# Side-chain changes in a minibinder against a YchJ-like protein

The target was a YchJ-like middle NTF2-like domain-containing protein from Actinomycetes, and the sequence used may represent a single domain of it.

Target sequence: MTVEEPATAEALMRSRFRAFRDGDAAWLLRTWHPTTAPESLDLTGGPDWRGLQIVDTEAGGPDDTTGIVEFRATYRQSDGGIGVQHERSRFVREDGRWFYVDGDVT

Starting binder, 74 residues: SRLPRALVFFGLNKNGELVIQLIAERPSREELRAFIERIREKYPNITYDQLYKGFKKYGVSEKDFAEVYRELEQ

In silico complex, binder last:
């Protein structure tokens, strides 16, 4: 049984959020476009990610080769409050696989 | 009370460029100092230019960056 590749940019973004939450740098690197990817990735001391809300998508569907996913990621602050990171991330599909390229944090 | 926790990830790409993400706020001087120190622990030979290029998209002026960097070198 082969591990299923995410079929859409949104599905990839959701898998990458889980990887950030779980500290799975290997999955993040595997799904990062080679032109923009770091050779190694340090996630030490990062936020306590709690949830992901997809706000919008532009393309990124099963028949597309580019996509944008706009999302809000929530994290628990040290005082118990909830913080929010808002990002608009760009994705491309090459050889049947979706890759994260880069994003704008606002 | 745990601070700072605004550094999401960092790494160097094949071209030696810093790939970095912060929580979406311009870092305070204290946060910037802590981030640079943490990155230098992983990459002891990282240069001023590599660091500045990584942080400038987060609203850190070159003047402010240079001041913090200089303080770390003392």
């Amino acid at each position: 049984m082969t591990v299923e590749e995410p079929a859409t940019a949104e599905a990839l973004m959701r898998s990458r959020f889980r990887a950030f939450r779980d500290g799975d740098a290997a999955w993040l690197l595997r799904t990062w476009h080679p032109t923009t990817a770091p050779e190694s990735l340090d996630l030490t001391g990062g936020p306590d990610w709690r949830g992901l809300q997809i706000v919008d998508t532009e393309a990124g569907g099963p028949d597309d080769t580019t996509g944008i996913v706009e999302f809000r990621a929530t994290y628990r602050q040290s005082d118990g409050g909830i913080g929010v990171q808002h990002e608009r991330s760009r994705f491309v599909r090459e050889d049947g696989r979706w890759f994260y390229v880069d994003g704008d944090v606002t | 009370s745990r601070l700072p926790r605004a550094l999401v990830f960092f790494g160097l790409n094949k071209n030696g460029e810093l790939v970095i993400q912060l929580i979406a706020e311009r870092p305070s001087r204290e946060e910037l100092r802590a981030f640079i120190e943490r990155i230098r622990e992983k990459y002891p030979n990282i240069t001023y230019d590599q660091l500045y290029k990584g942080f400038k998209k987060y609203g850190v002026s070159e003047k402010d960056f240079a001041e913090v960097y200089r303080e770390l070198e003392q």

The site combined a long target loop, including Pro38, Glu39, Asp42 and Pro47, with the aromatic residues Phe20, Trp32 and Trp49 and the strand residues Tyr75, Gln85 and Val105. The binder's first strand formed backbone hydrogen bonds with that loop, while its second strand and the following loop reached from target Trp32 to Thr106.

All structures and outcomes here were computed rather than measured, so real binding may differ. Each variant was made from, and compared with, the best design so far.

## p.Arg38Phe

Predicted affinity was lower with p.Arg38Phe, in the binder's first helix. Arginine had grazed target Thr44, whereas phenylalanine found no steady partner, and binder Ala24 lost its backbone hydrogen bond to target Gln85. A rigid ring may have been ill suited to this polar edge. The change was discarded.

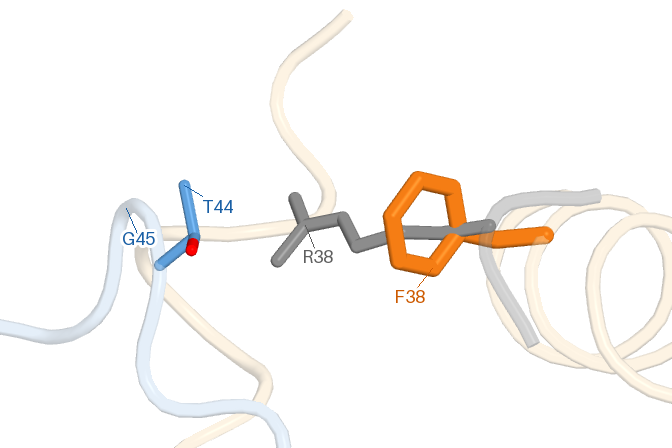
The p.Arg38Phe change beside target Thr44 and Gly45, with the old side chain gray, the new one orange and target residues blue. In every panel, a dashed line is a polar contact in that particular model; the text counts only contacts that most of the models share.

## p.Glu25Pro

The modelled interface improved with p.Glu25Pro, in the loop after the binder's second strand. Glutamate had made no lasting contact, but proline rested against target Val105 and Thr106, and binder Ala6 met target Pro47. This packing, perhaps helped by a stiffer loop, apparently outweighed the loss of hydrogen bonds from binder Arg5, Ala24 and Tyr43. The change was kept.

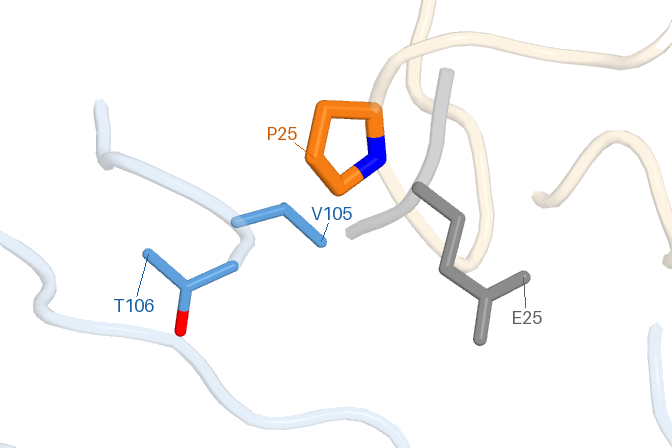
The p.Glu25Pro change near target Val105 and Thr106, with the old binder laid onto the new pose.

## p.Leu22Val

In the same loop, p.Leu22Val decreased predicted affinity. Leucine had only brushed target Gln85 and Val105, while valine formed a backbone hydrogen bond to Gln85. These contacts did not explain the decline, and leucine stayed.

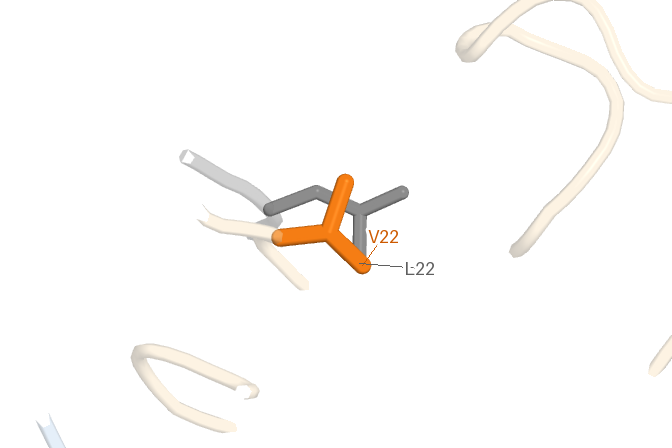
The p.Leu22Val change, with no target residue close enough to draw.

## p.Ala6Phe

Predicted affinity was about the same with p.Ala6Phe, in the binder's opening loop. Alanine had contacted target Pro47, and the ring reached Gly46 and Tyr75 as well. Binder Gln21 and Arg38 gained hydrogen bonds, but binder Ile23 lost contact with target Pro47. Gains and losses may have cancelled, and alanine was retained.

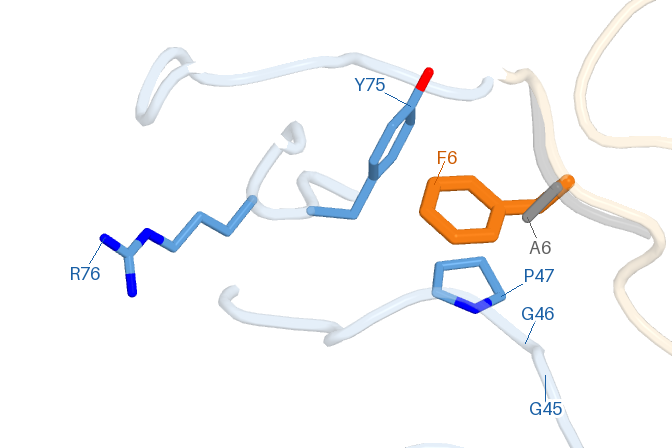
The p.Ala6Phe change with target Gly46, Pro47 and Tyr75.

## p.Val19Tyr

With p.Val19Tyr, in the binder's second strand, the modelled interface deteriorated sharply. Valine had sat against target Pro38, whereas the variant could not be placed reliably on the target. Tyrosine was plausibly too large, although its contacts remained unknown. It was not kept.

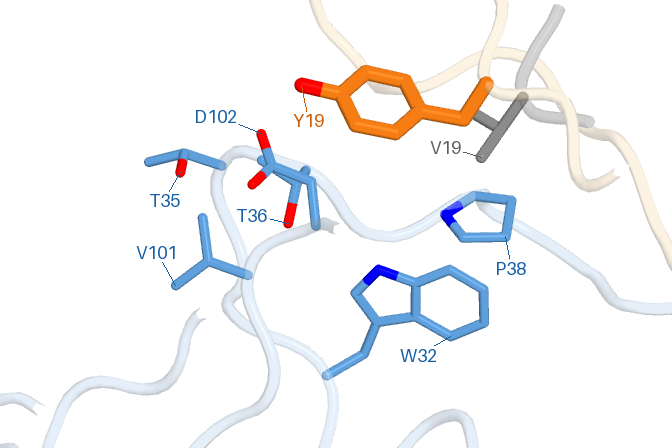
The p.Val19Tyr change near target Trp32, Thr36 and Pro38.

## p.Ile23Tyr

The binder loop change p.Ile23Tyr was predicted to diminish binding greatly. Isoleucine had nestled among target Pro47, Trp49, Tyr75 and Gln85, while tyrosine held only Pro47 and Tyr75. Binder Ala6 and Gln21 also lost packing. The branched aliphatic side chain seemed to fit this recess better than a long, flat ring, and it remained.

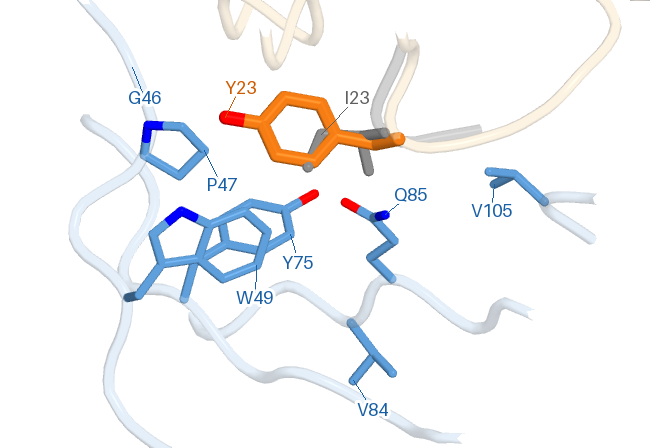
The p.Ile23Tyr change among target Pro47, Trp49, Tyr75 and Gln85.

## p.Ala24Tyr

One position along, p.Ala24Tyr lowered predicted affinity. Alanine had lightly touched target Val105 and Thr106, and tyrosine merely skimmed Tyr75 and Val105. Binder Ala6, Ile23 and Pro25 lost contact with target Pro47, Trp49 and Val105, respectively, suggesting that the added bulk unsettled other residues. The change was dropped.

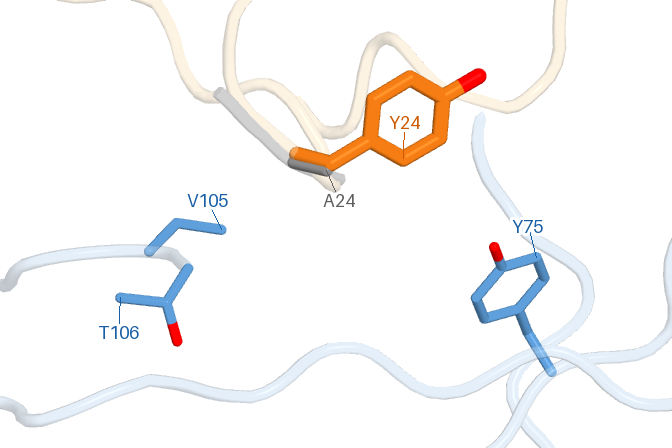
The p.Ala24Tyr change beside target Tyr75, Val105 and Thr106.

## p.Gln21Leu

Predicted affinity was far lower with p.Gln21Leu, in the binder's second strand. Glutamine had hydrogen-bonded to target Glu87 and leaned on Val105. Leucine, whose side chain cannot form hydrogen bonds, scarcely reached target Gln85. Even the backbone bond between binder Phe10 and target Asp42 disappeared. A wholly nonpolar group probably suited these surroundings poorly, and glutamine stayed.

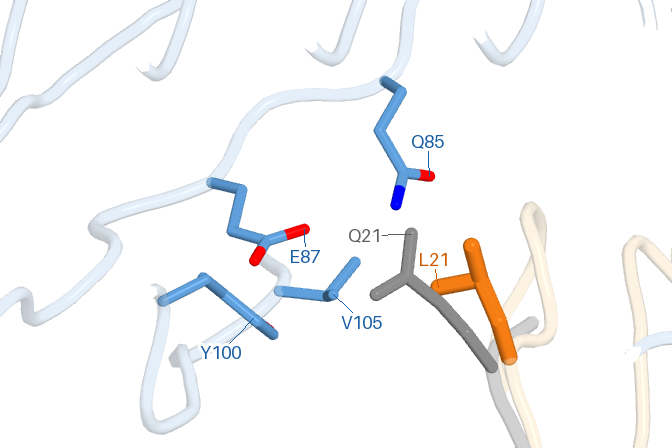
The p.Gln21Leu change with target Gln85, Glu87, Tyr100 and Val105.

## p.Leu3Pro

Near the binder's amino terminus, p.Leu3Pro increased predicted affinity greatly. Leucine had hardly reached target Gln77, whereas proline settled against both Gln77 and Asp79. Because its ring restricts the backbone, proline may have held this loop in a shape that matched the target. The change was carried forward alongside p.Glu25Pro.

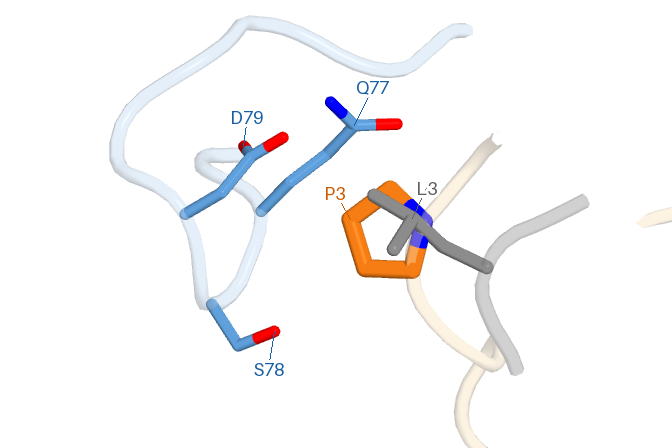
The p.Leu3Pro change beside target Gln77, Ser78 and Asp79.

## p.Leu22Phe

The modelled interface deteriorated markedly with p.Leu22Phe. As with valine, leucine's faint contacts gave way to a backbone hydrogen bond to target Gln85. Binder Val19 and Ala24 gained contacts, but binder Pro3 left target Gln77 and Asp79, and binder Pro25 left target Val105. Leucine, which was retained, may have mattered mainly by shaping the binder itself.

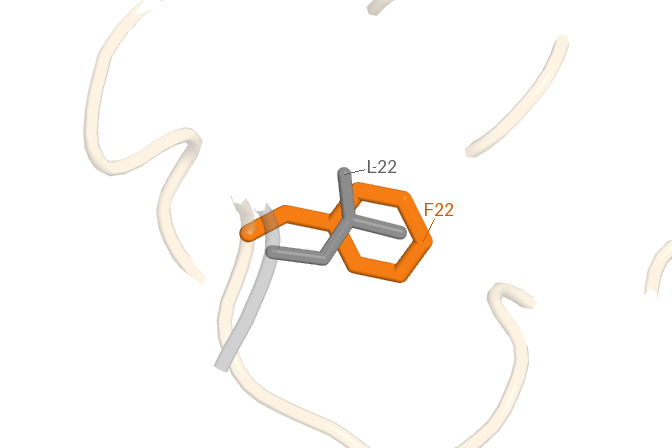
The p.Leu22Phe change, with no target residue near enough to show.

## p.Val8Ala

In the binder's first strand, p.Val8Ala was predicted to diminish binding. Valine had bridged target Phe20, Pro47 and Trp49, while alanine reached only Pro47. Binder Gln21 also lost its hold on target Glu87 and Val105. The smaller side chain probably left a hydrophobic hollow underfilled, and it was not adopted.

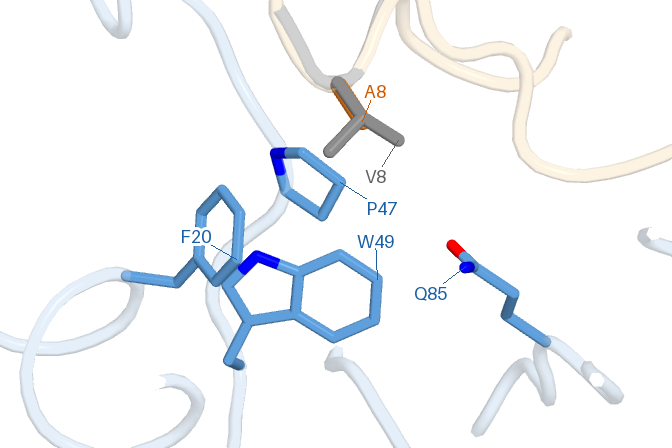
The p.Val8Ala change among target Phe20, Pro47, Trp49 and Gln85.

## p.Arg5Asn

Predicted affinity decreased with p.Arg5Asn, in the binder's opening loop. Arginine had only grazed target Tyr75, and asparagine had no steady contact. Binder Pro3 parted from target Asp79, and binder Ala6 from target Gly46 and Pro47, suggesting an indirect effect on the loop's position. Arginine stayed.

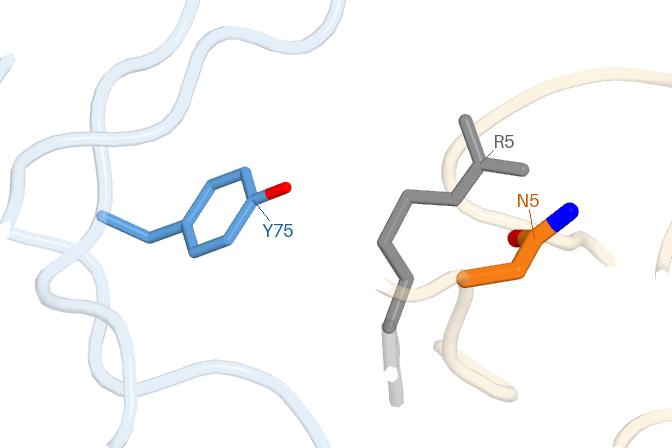
The p.Arg5Asn change near target Tyr75.

## p.Ala6Leu

The adjacent change p.Ala6Leu gave much lower predicted affinity and was discarded. Leucine kept alanine's contact with target Pro47 and exchanged Gly46 for Tyr75, while binder Pro3 and Pro25 lost packing. Size alone was an unlikely explanation, since phenylalanine had been tolerated. Leucine's branched shape, or the presence by then of binder Pro3, may have made the difference.

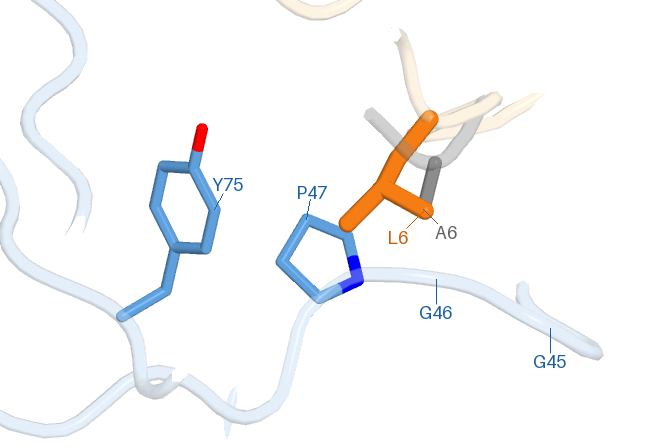
The p.Ala6Leu change with target Gly45, Gly46, Pro47 and Tyr75.

## p.Arg38Met

In the binder's first helix, p.Arg38Met left predicted affinity essentially unchanged. By this stage arginine formed a salt bridge with target Asp42 and lay against Thr44, whereas methionine only brushed Thr44. The bridge therefore seemed dispensable, and a flexible chain perhaps fitted more easily than the earlier ring. Arginine was retained.

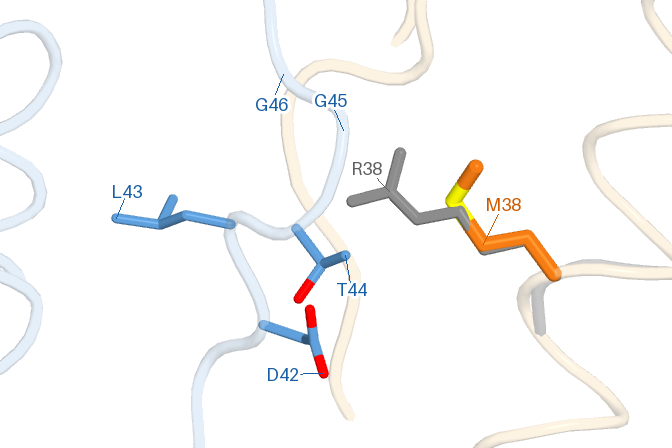
The p.Arg38Met change beside target Asp42, Leu43 and Thr44.

## p.Lys42Trp

A helical turn further on, p.Lys42Trp decreased predicted affinity steeply. Lysine had formed a salt bridge with target Asp42, which the uncharged tryptophan hardly touched. Binder Arg5 gained packing against target Pro47, but binder Pro3 and Ala6 lost contacts. Both the missing charge and the added bulk could have contributed. Lysine remained.

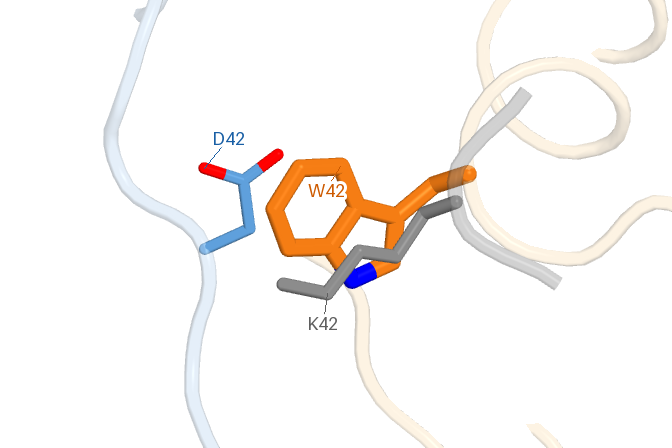
The p.Lys42Trp change next to target Asp42.

## p.Phe9Gly

In the binder's first strand, p.Phe9Gly was predicted to boost binding. Phenylalanine had pressed against target Phe20, Trp32 and Leu41, while glycine only skimmed Leu41, Asp42 and Leu43. Binder Val19 and Gln21 now met target Trp32, with Gln21 giving up target Glu87 and Val105. Removing the ring may have let the second strand settle against the tryptophan. The change joined the two prolines.

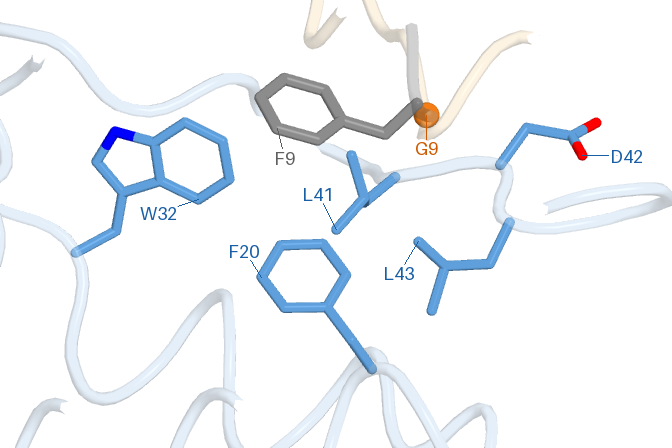
The p.Phe9Gly change among target Phe20, Trp32 and Leu41.

## p.Gln21Tyr

Predicted affinity stayed about level with p.Gln21Tyr. Glutamine's contact with target Trp32 was replaced by packing against Phe20 and Glu87 and hydrogen bonds to Gln85 and Glu87. Unlike leucine, tyrosine offered a polar tip, which may explain why it was tolerated, although removal of binder Phe9 could also have made room. The change was not carried forward.

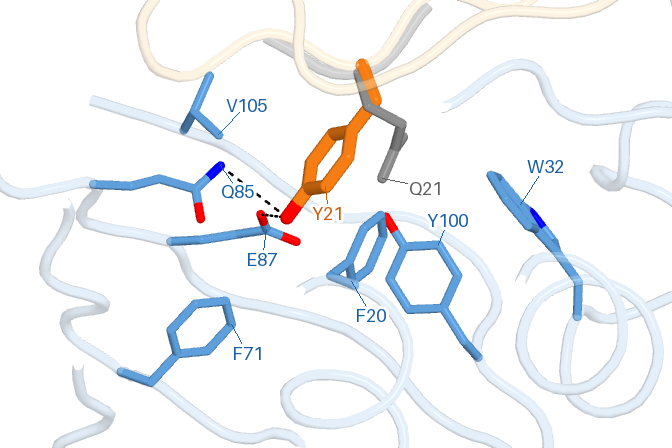
The p.Gln21Tyr change with target Phe20, Trp32, Gln85 and Glu87.

## p.Val19Ile

The second-strand change p.Val19Ile made little difference to predicted affinity. Isoleucine lay against target Trp32 and Pro38 just as valine had. The position apparently accepted an extra carbon on a similarly branched side chain without benefiting from it, and valine stayed.

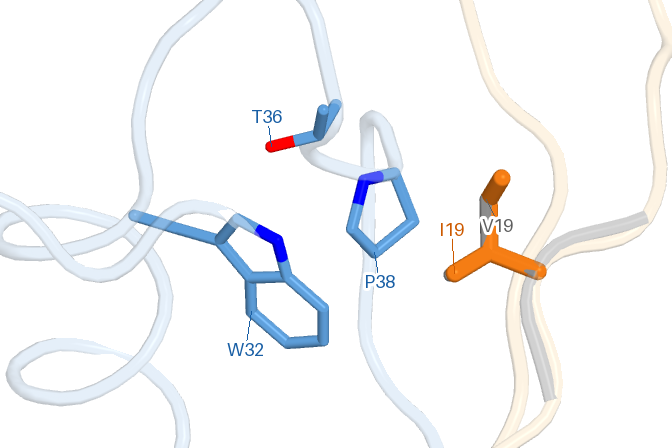
The p.Val19Ile change beside target Trp32, Thr36 and Pro38.

## p.Arg5Gly

With p.Arg5Gly, predicted affinity was lower. Arginine's faint contact with target Tyr75 became an equally faint one with Gly45. Binder Gln21 gained a hydrogen bond to target Tyr100, but binder Pro3 lost target Gln77 and Asp79, and binder Ala6 lost target Gly46. As with asparagine, the opening loop seemed less well seated. The change was dropped.

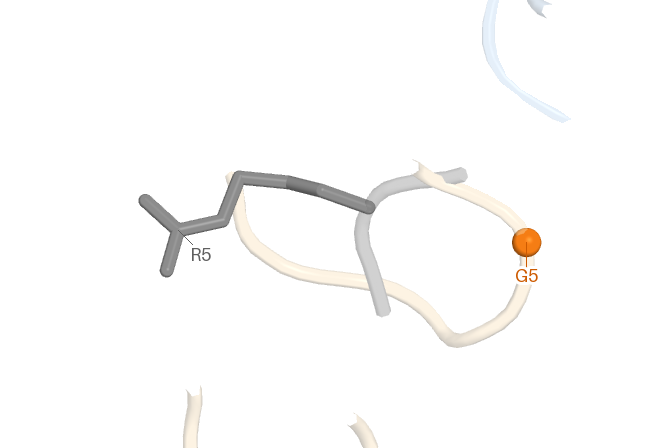
The p.Arg5Gly change, with the old binder laid onto the new pose and no target residue close enough to draw.

## The final design: p.Leu3Pro + p.Phe9Gly + p.Glu25Pro

The best design overall carried p.Leu3Pro + p.Phe9Gly + p.Glu25Pro. Its predicted affinity was far higher than that of the starting binder, and its interface was modelled with confidence.

Final sequence: SRPPRALVGFGLNKNGELVIQLIAPRPSREELRAFIERIREKYPNITYDQLYKGFKKYGVSEKDFAEVYRELEQ

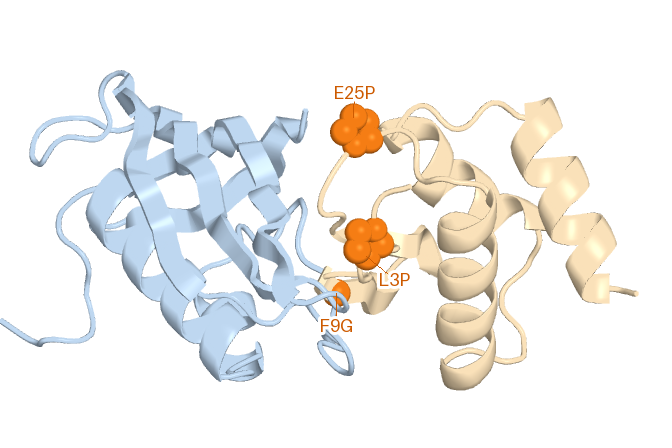
The whole final complex, with the target pale blue, the binder pale orange and side chains that differ from the start as orange spheres.

## What the predictions favored

The favored interface rested on backbone hydrogen bonds from binder Phe10 and Leu12 to target Asp42 and Glu39, surrounded by branched aliphatic side chains. Binder Val8 fitted target Phe20, Pro47 and Trp49, binder Ile23 fitted target Pro47, Tyr75 and Gln85, and valine or isoleucine at binder position 19 covered target Trp32 and Pro38. Binder Lys42 supplied a positive charge to target Asp42, while the charge at binder position 38 appeared optional.

Elsewhere on the binder, the predictions favored proline at loop positions 3 and 25, glycine over phenylalanine at 9, and a side chain capable of hydrogen bonding at 21. They also favored keeping Arg5 and Leu22, although those side chains made little direct contact.

They disfavored alanine at binder position 8, leucine at 6 or 21, and the aromatic replacements tried at 19, 22, 23, 24, 38 and 42. No added aromatic ring increased predicted affinity. The gains came from compact residues that either packed against the target themselves or appeared to let their neighbors do so.